Student: Which surface of the target does this nanobody cover?

Tutor: The target is bacterial translation initiation factor IF-3. The binder lies across strands and loops in its N-terminal part, follows a helix, and reaches strands in its C-terminal part. All the structures and binding effects we discuss are computed, not measured.

Student: The target sequence is: MDKTTRINERIRVREVRLVEADGGQGGIVPIEEALRKAQELQLDLVEVAPTAKPPVCRIMDFGKFLYQQKKKAHESKKKQKIIHVKEVKFRPNIDEHDYDFKLKNAIRFLGEGDKVKATVQFRGREMARQDLGHKLLKRFEADLGEHGVLESSPEMAGNRMHVIFGPPRHSGGAKKASSDSGAGESQG

The starting nanobody is: EVQLVESGGGLVQPGGSLTLSCAASGKIINLNIVAWYRQAPGKKRELVAGIYGPDIIIYADSVKGRFTISRDNAKNSVYLQMNSLRAEDTAVYYCAVAEPYEFNPSHWGQGTLVTVSS

Predicted complex (target, then binder):
């Protein structure tokens, strides 16, 4: 797919939804009118939502926009921590030893500030027993306790059922011991 | 690269509400353009809502006033609050991101199904 942003004469549609330079909504107008308004302001007409119907275009100084985005990206890198989503996979009939191992890993990931995608993978005839997946994920939520906060409802996609857990609201980064004690914390 | 995981879809009655979430990993997306798309059976994928800049939030006409897109940069996540749901909102909903200033999406999630039954 062509990922080049269309500006000005490269925008080849009959009508656009216009966003004025100040952010005001200009409604649906012919492309010629949108171009004229941009030219009168000595600005660019920029196609900001090409897949909308009609496409949404905004009047802006595109060069200034690009410069500001580059600057913001540089400053943002200095302040940000990368958040990972770790997947923990289950079978509907997982044994207790494997379950405990995966639970301990999930607690560790959450303690490090990452999210956990808990996935139950069904195979063959197991698809008839989706109730087992729901029960397993509900048990997993309960066993996580205060270590994790449910961030989604169960979702069935193909032969997999999953939920997302995030770190608790009050978890600081205070608990670094998770790397030393992977067998871990059973308490909240 | 960035990976996107949607959650929160399900079965809901008309008039009900549902919150979709999209967790991003592998890359911080706080300056990326983020959007929700949907595809109903037999139809083309369509834009539902998008955050295209700090002051540019776009909604499809069919969802204005009912849906709210938001982002939580600290959690590297994007949300879609869906209120007053209707049967025609039934679709697979996709989270999408684009590079800053490249307004066409470059990465997609696998989708989450929303069914509004009456």
């Amino acid at each position: 797919m062509d990922k080049t942003t269309r500006i000005n004469e490269r925008i080849r549609v009959r009508e656009v939804r216009l966003v004025e330079a100040d952010g005001g909504q200009g409604g649906i107008v012919p492309i010629e009118e949108a171009l004229r308004k941009a030219q009168e302001l000595q600005l660019d007409l920029v196609e900001v939502a090409p897949t909308a119907k009609p496409p949404v275009c905004r009047i802006m100084d595109f060069g200034k926009f690009l410069y500001q985005q580059k600057k913001k990206a540089h400053e943002s890198k200095k302040k940000q921590k990368i958040i990972h989503v770790k997947e923990v996979k289950f079978r509907p009939n997982i044994d207790e030893h494997d379950y405990d191992f995966k639970l301990k890993n999930a607690i560790r990931f959450l303690g490090e500030g990452d999210k956990v995608k808990a996935t139950v993978q069904f195979r063959g005839r197991e698809m008839a027993r989706q109730d087992l997946g729901h029960k397993l994920l509900k048990r997993f939520e309960a066993d996580l306790g205060e270590h994790g906060v449910l961030e989604s409802s169960p979702e069935m996609a193909g032969n997999r059922m999953h939920v997302i857990f995030g770190p608790p609201r009050h978890s600081g980064g205070a608990k670094k011991a998770s790397s030393d004690s992977g067998a871990g914390e059973s308490q909240g | 690269e960035v990976q996107l995981v949607e959650s929160g879809g399900g079965l809901v009655q008309p008039g009900g509400s549902l919150t979709l979430s999209c967790a991003a990993s592998g890359k911080i997306i706080n300056l990326n353009i983020v959007a929700w798309y949907r595809q109903a059976p037999g139809k083309k994928r369509e834009l539902v809502a998008g955050i295209y800049g700090p002051d540019i939030i776009i909604y499809a006409d069919s969802v204005k006033g009912r849906f709210t897109i938001s982002r939580d940069n600290a959690k590297n996540s994007v949300y879609l609050q869906m209120n007053s749901l209707r049967a025609e909102d039934t679709a697979v909903y996709y989270c999408a991101v684009a590079e800053p200033y490249e307004f066409n999406p470059s990465h997609w999630g696998q989708g989450t199904l929303v069914t509004v039954s009456s």

I'm numbering sequentially along each chain, without an antibody scheme. Might the variant with E to D at position 102 be expected to bind more poorly?

Tutor: No, predicted binding is similar. The binder's E102, in CDR3, only grazes target K3 and T5. The shorter D keeps the negative charge and forms a hydrogen bond to T5, but that brings no evident advantage. The starting design stays the best design so far.

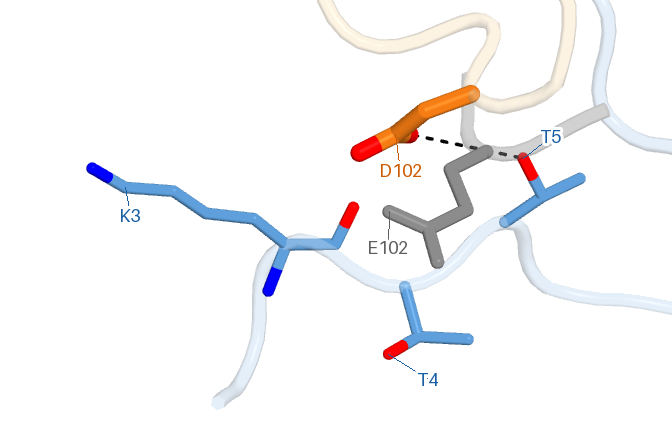
E to D at position 102, with the old side chain gray, the new one orange, and target K3, T4 and T5 blue. In every panel, a dashed line is a polar contact in that particular model; only those that persist from model to model count as bonds in the text.

Student: I'm deciding whether to order I to T at position 28. Does it bind better or worse?

Tutor: Neither, it is predicted to be about the same. In CDR1, I28 rests against target loop residues Q80, K81 and I82, while the smaller, polar T just brushes Q80, K81 and I83. That suggests hydrophobic bulk adds little here. The substitution is not kept.

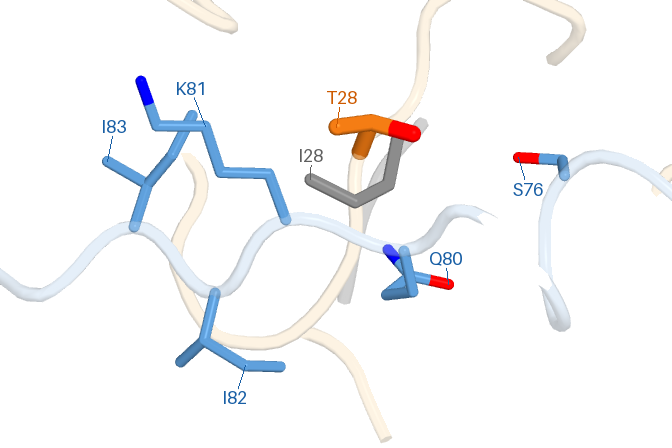
I to T at position 28, beside target Q80, K81, I82 and I83.

Student: Is affinity likely to rise or fall with I to T at position 28, I to L at position 58 and F to P at position 103 together?

Tutor: It is predicted to fall. Besides the loop contacts of I28, the starting binder has I58 of CDR2 against target V56, and F103 of CDR3 against target T5, V46, V48 and F65. The variant cannot be placed reliably, so its contacts are unknown. Since T28 alone is tolerated, suspicion falls on the other substitutions or the combination.

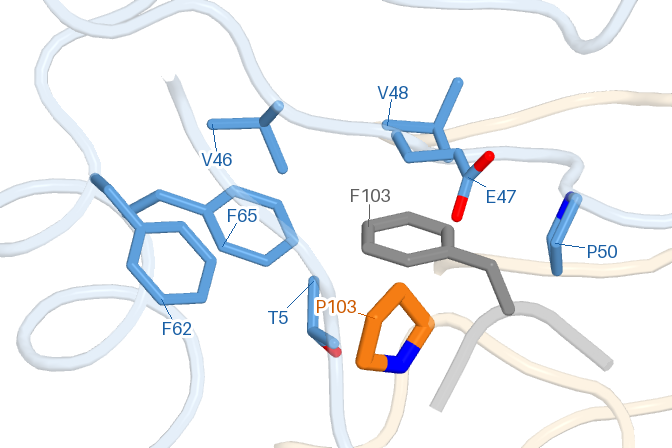
F to P at position 103, with target T5, V46, V48, P50 and F65.

Student: Does binding rise after E to P at position 102?

Tutor: No, it falls in the prediction. E102 has little contact with target K3 and T5 to lose, and the variant's pose is uncertain, so contacts don't explain this. P restricts the backbone and lacks an amide hydrogen, which may disturb CDR3 at this position.

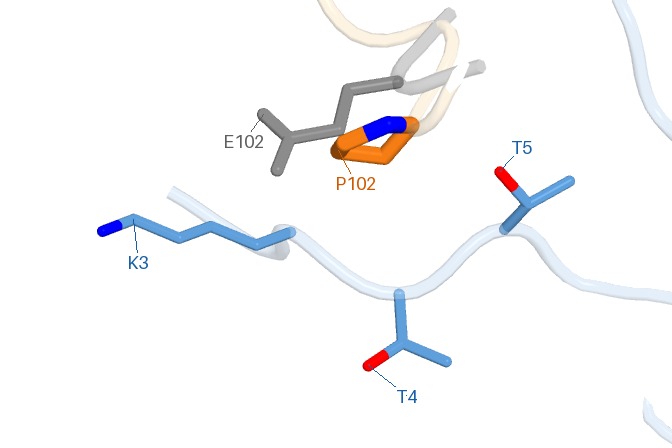
E to P at position 102, near target K3, T4 and T5.

Student: Should I expect Y to R at position 52, D to G at position 55 and F to Y at position 103 to leave binding intact, or change it?

Tutor: Expect a change for the worse. In the starting CDR2, Y52 lies against target V48 and A49, and D55 forms a salt bridge with target R58. The variant removes that acid, puts a charge where a ring meets nonpolar residues, and adds a hydroxyl at 103. Any of these could hurt, and there is no dependable pose to tell them apart.

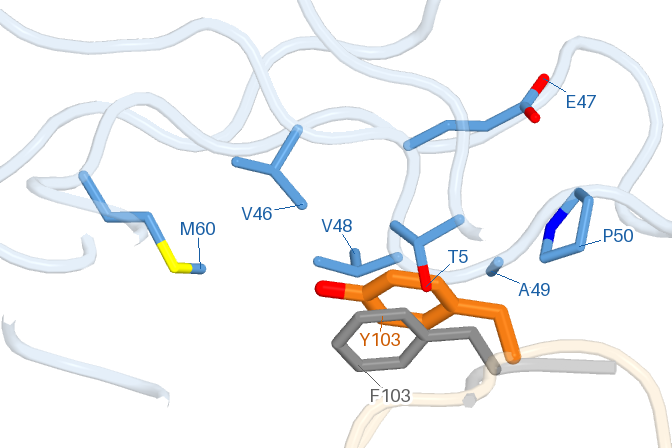
F to Y at position 103, with the variant overlaid on the earlier design's pose beside target T5, V46, V48 and M60.

Student: Might E to Q at position 102 weaken binding?

Tutor: No, it is expected to be similar. Q is about the size of E but uncharged. Its placement is uncertain, but the outcome suggests that the binder's negative charge near target K3 contributes little.

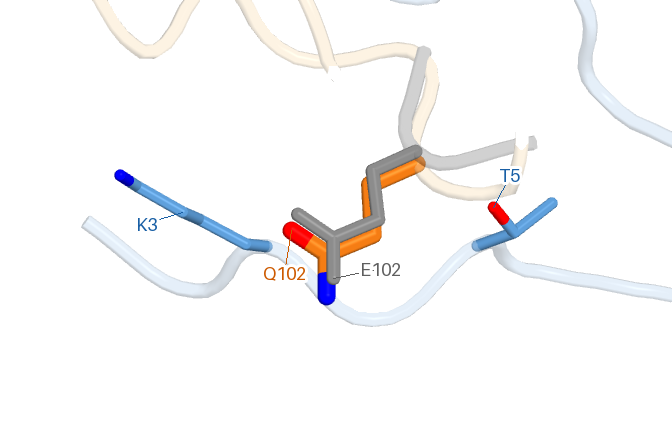
E to Q at position 102, overlaid on the earlier design's pose near target K3 and T5.

Student: Suppose I order G to F at position 26, L to I at position 31 and F to W at position 103 together. Is that better or worse?

Tutor: Worse; predicted binding drops. In CDR1, G26 skims target I82 and I83, and L31 leans on target K72. Larger side chains at 26 and 103 might crowd the interface, and I branches closer to the backbone than L does. The new arrangement is unclear, and no single substitution can take the blame.

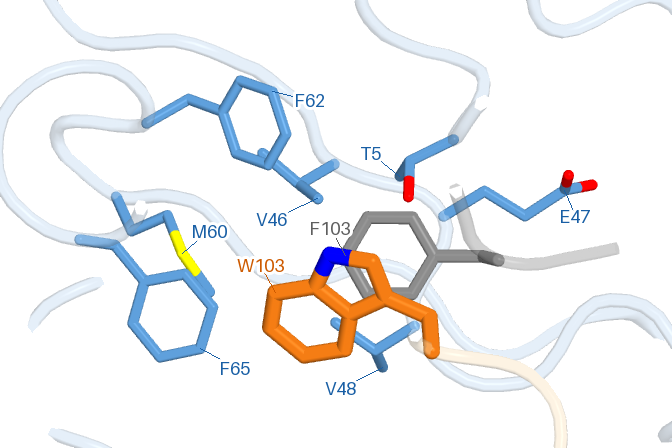
F to W at position 103, among target T5, V46, V48, F62 and F65.

Student: Is F to L at position 103, on its own, likely to gain or lose affinity?

Tutor: It is predicted to lose affinity. The binder's F103 sits on a largely nonpolar patch of target V46, V48 and F65, alongside T5. L is also hydrophobic, but may cover that patch less well than the flat ring in this version of the loop. That is an inference, since the variant has no reliable placement.

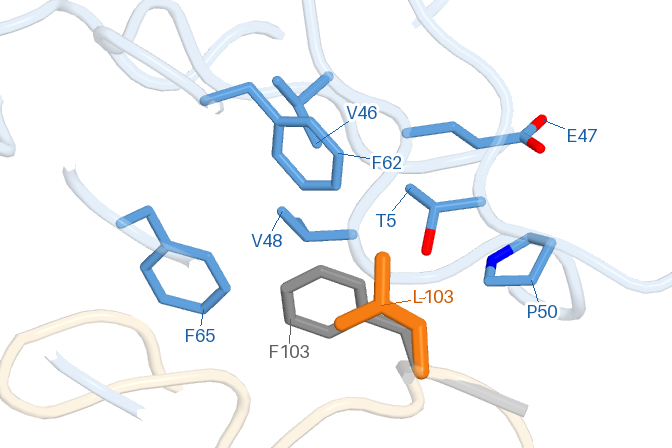
F to L at position 103, facing target T5, V46, V48 and F65.

Student: Does binding rise after S to R at position 106?

Tutor: No, computed binding stays flat. At this CDR3 position, both S and R make only glancing contact with target K3. Elsewhere, a backbone hydrogen bond appears between binder L31 and target Q69, without evident benefit.

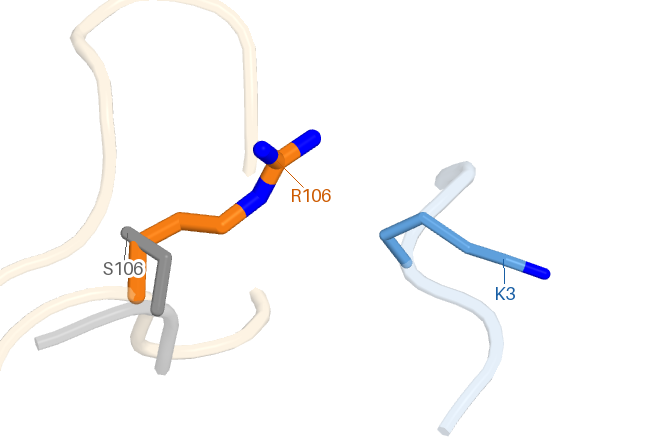
S to R at position 106, near target K3.

Student: Should S to D at position 106 leave binding intact, or change it?

Tutor: It is expected to leave it intact. An acid could in principle pair with target K3, but D makes no lasting contact with the target. With either charge tolerated, electrostatics seems to matter little here.

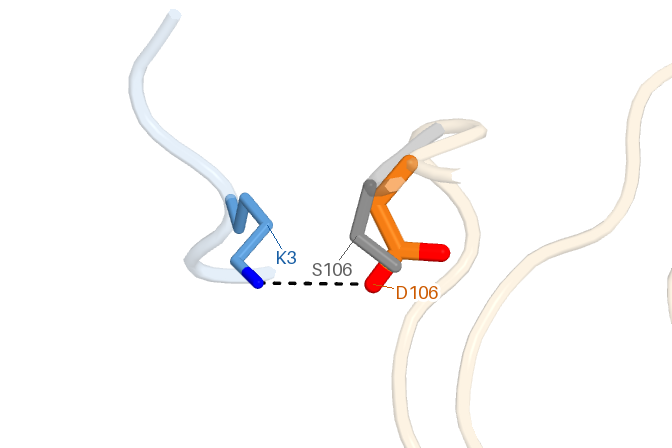
S to D at position 106, with target K3.

Student: Might S to W at position 106 bind more poorly?

Tutor: Yes, poorer binding is expected. S106 hardly meets target K3 and the variant's pose is unresolved, so contacts offer no explanation. Since the long, flexible R is tolerated, the rigid bulk of W may be what disturbs the loop. The starting design is still the best design so far.

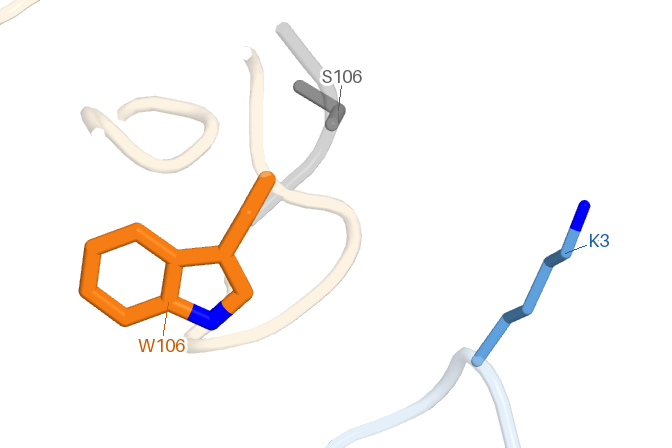
S to W at position 106, beside target K3.

Student: I'm considering ordering I to L at position 56. Does it bind better or worse?

Tutor: Better; predicted binding improves. In CDR2, I56 rests on target R58, whereas L reaches lightly across target V19, V48 and R58. Binder framework residue L47 also gains contact with target T51. Moving the side chain's branch outward may suit these strands, though such light contacts explain the gain only partly. This becomes the best design so far.

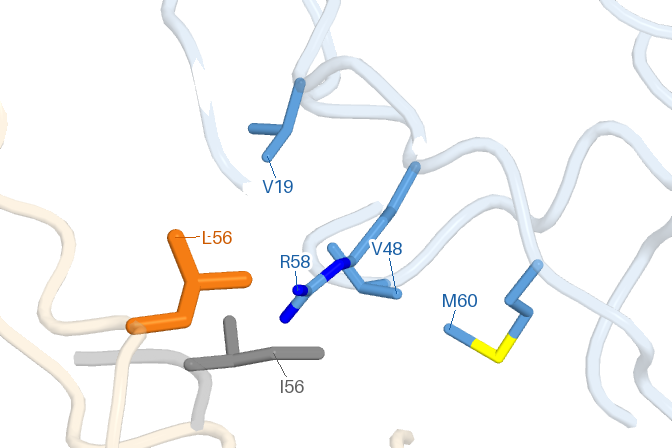
I to L at position 56, with target V19, V48, R58 and M60.

Student: With L56 in place, is I to N at position 28 likely to gain or lose affinity?

Tutor: It is predicted to gain affinity. In this design, I28 lies along target Q80, K81 and I83. N concentrates on Q80, resting against it and forming a hydrogen bond. Binder S25 gains a hydrogen bond to the backbone of target V85, while a backbone hydrogen bond between binder P100 and target Q69 is lost. Since T made no difference in the starting design, the amide's reach and geometry may matter more than polarity alone. N28 is carried forward with L56.

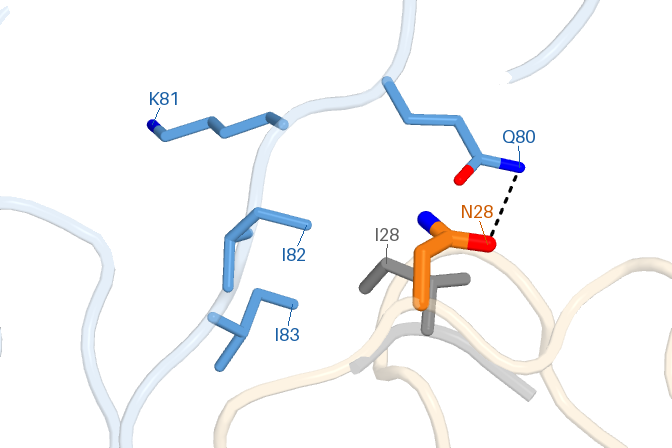
I to N at position 28, beside target Q80, K81, I82 and I83.

Student: Does binding rise if we add P to L at position 54, E to S at position 102 and F to P at position 103?

Tutor: Yes, it rises in the prediction. In CDR2, P54 has no consistent contact, while L54 reaches target R58 and F65. S102 replaces the fleeting contacts of E with a hydrogen bond to the backbone of target K3. P103 sits against target T5 and P50, giving up the ring's contacts with V46, V48 and F65 and a backbone hydrogen bond to T5. Binder Y101 gains its own backbone hydrogen bond to T5 but loses contact with target K70, and the salt bridge from binder E46 to target K53 goes too.

P103 also appears in an earlier variant that fares worse, so context seems to matter. Perhaps L54 takes over at F65 while CDR3 settles along the target's N-terminal loop, but no substitution can be credited alone. All three are kept.

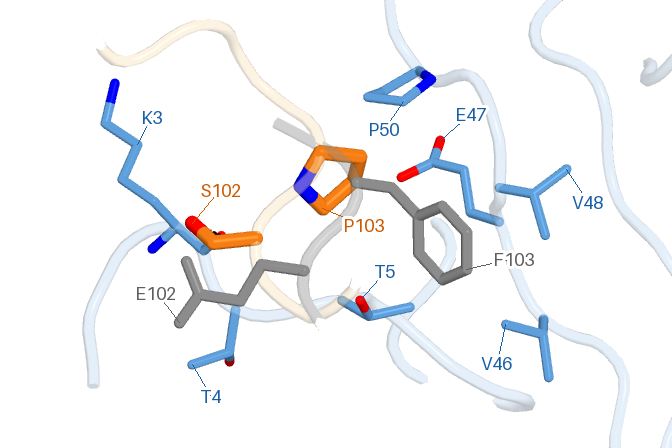
F to P at position 103 and E to S at position 102, with target K3, T5, V48 and P50.

Student: Should I expect L to E at position 31 to leave that design's binding intact, or change it?

Tutor: Expect a large change for the worse. The binder's L31 lies against K72 and A73 on the target's helix. An acid might seem a good partner for K72, but L probably covers the nonpolar stem of that side chain and the methyl of A73, where burying a charge would be costly. The variant cannot be placed with confidence, so this remains an inference. L31 stays.

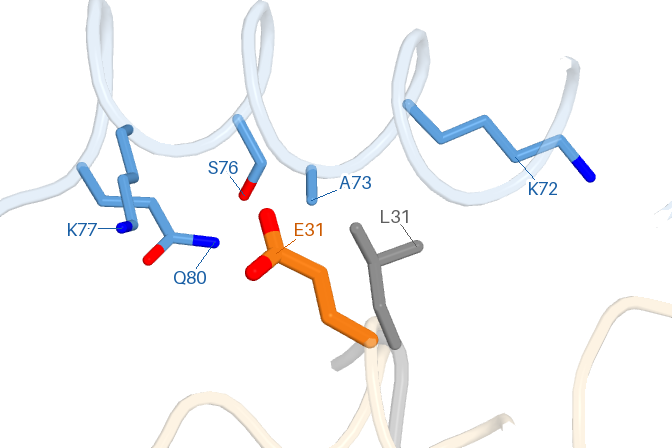
L to E at position 31, overlaid on the earlier design's pose near target K72, A73 and S76.

Student: Which design is best overall?

Tutor: The one carrying N28, L54, L56, S102 and P103. It is predicted to bind far better than the start, with moderate confidence in its modelled interface. Its sequence is: EVQLVESGGGLVQPGGSLTLSCAASGKNINLNIVAWYRQAPGKKRELVAGIYGLDLIIYADSVKGRFTISRDNAKNSVYLQMNSLRAEDTAVYYCAVAEPYSPNPSHWGQGTLVTVSS

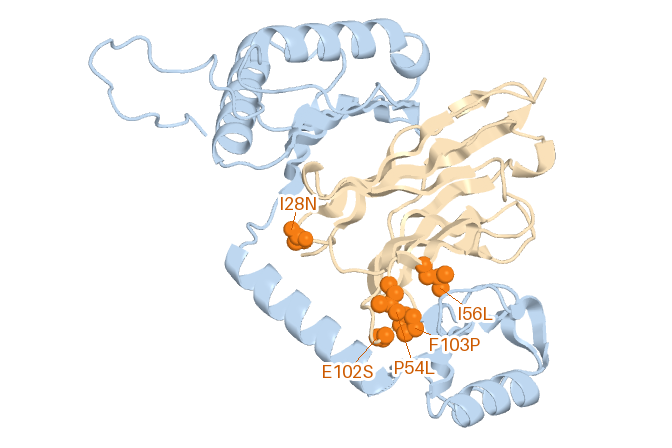
The whole final complex, with the target pale blue, the binder pale orange, and side chains that differ from the start as orange spheres.

Student: So what does this target want from a binder?

Tutor: The predictions favor a largely hydrophobic CDR2, with Y52 on target V48 and A49, L54 on R58 and F65, L56 on V19, and I58 on V56. In CDR1, they favor nonpolar L31 against the helix and an amide at 28 to hydrogen bond with target Q80. In CDR3, Y101, S102 and P103 follow target K3, T5 and P50, an arrangement supported only together with L54.

The binder's framework also contributes in the model, with Y37 and L47 at target T51, S25 at H84 and V85, D61 at R17, and S77 at K115, although no variant tests those positions.

Above all, the predictions argue against an acid at 31. They also disfavor P at 102, W at 106, and L as a lone replacement for F103. Changing only the charge at 102 or 106 is expected to offer little.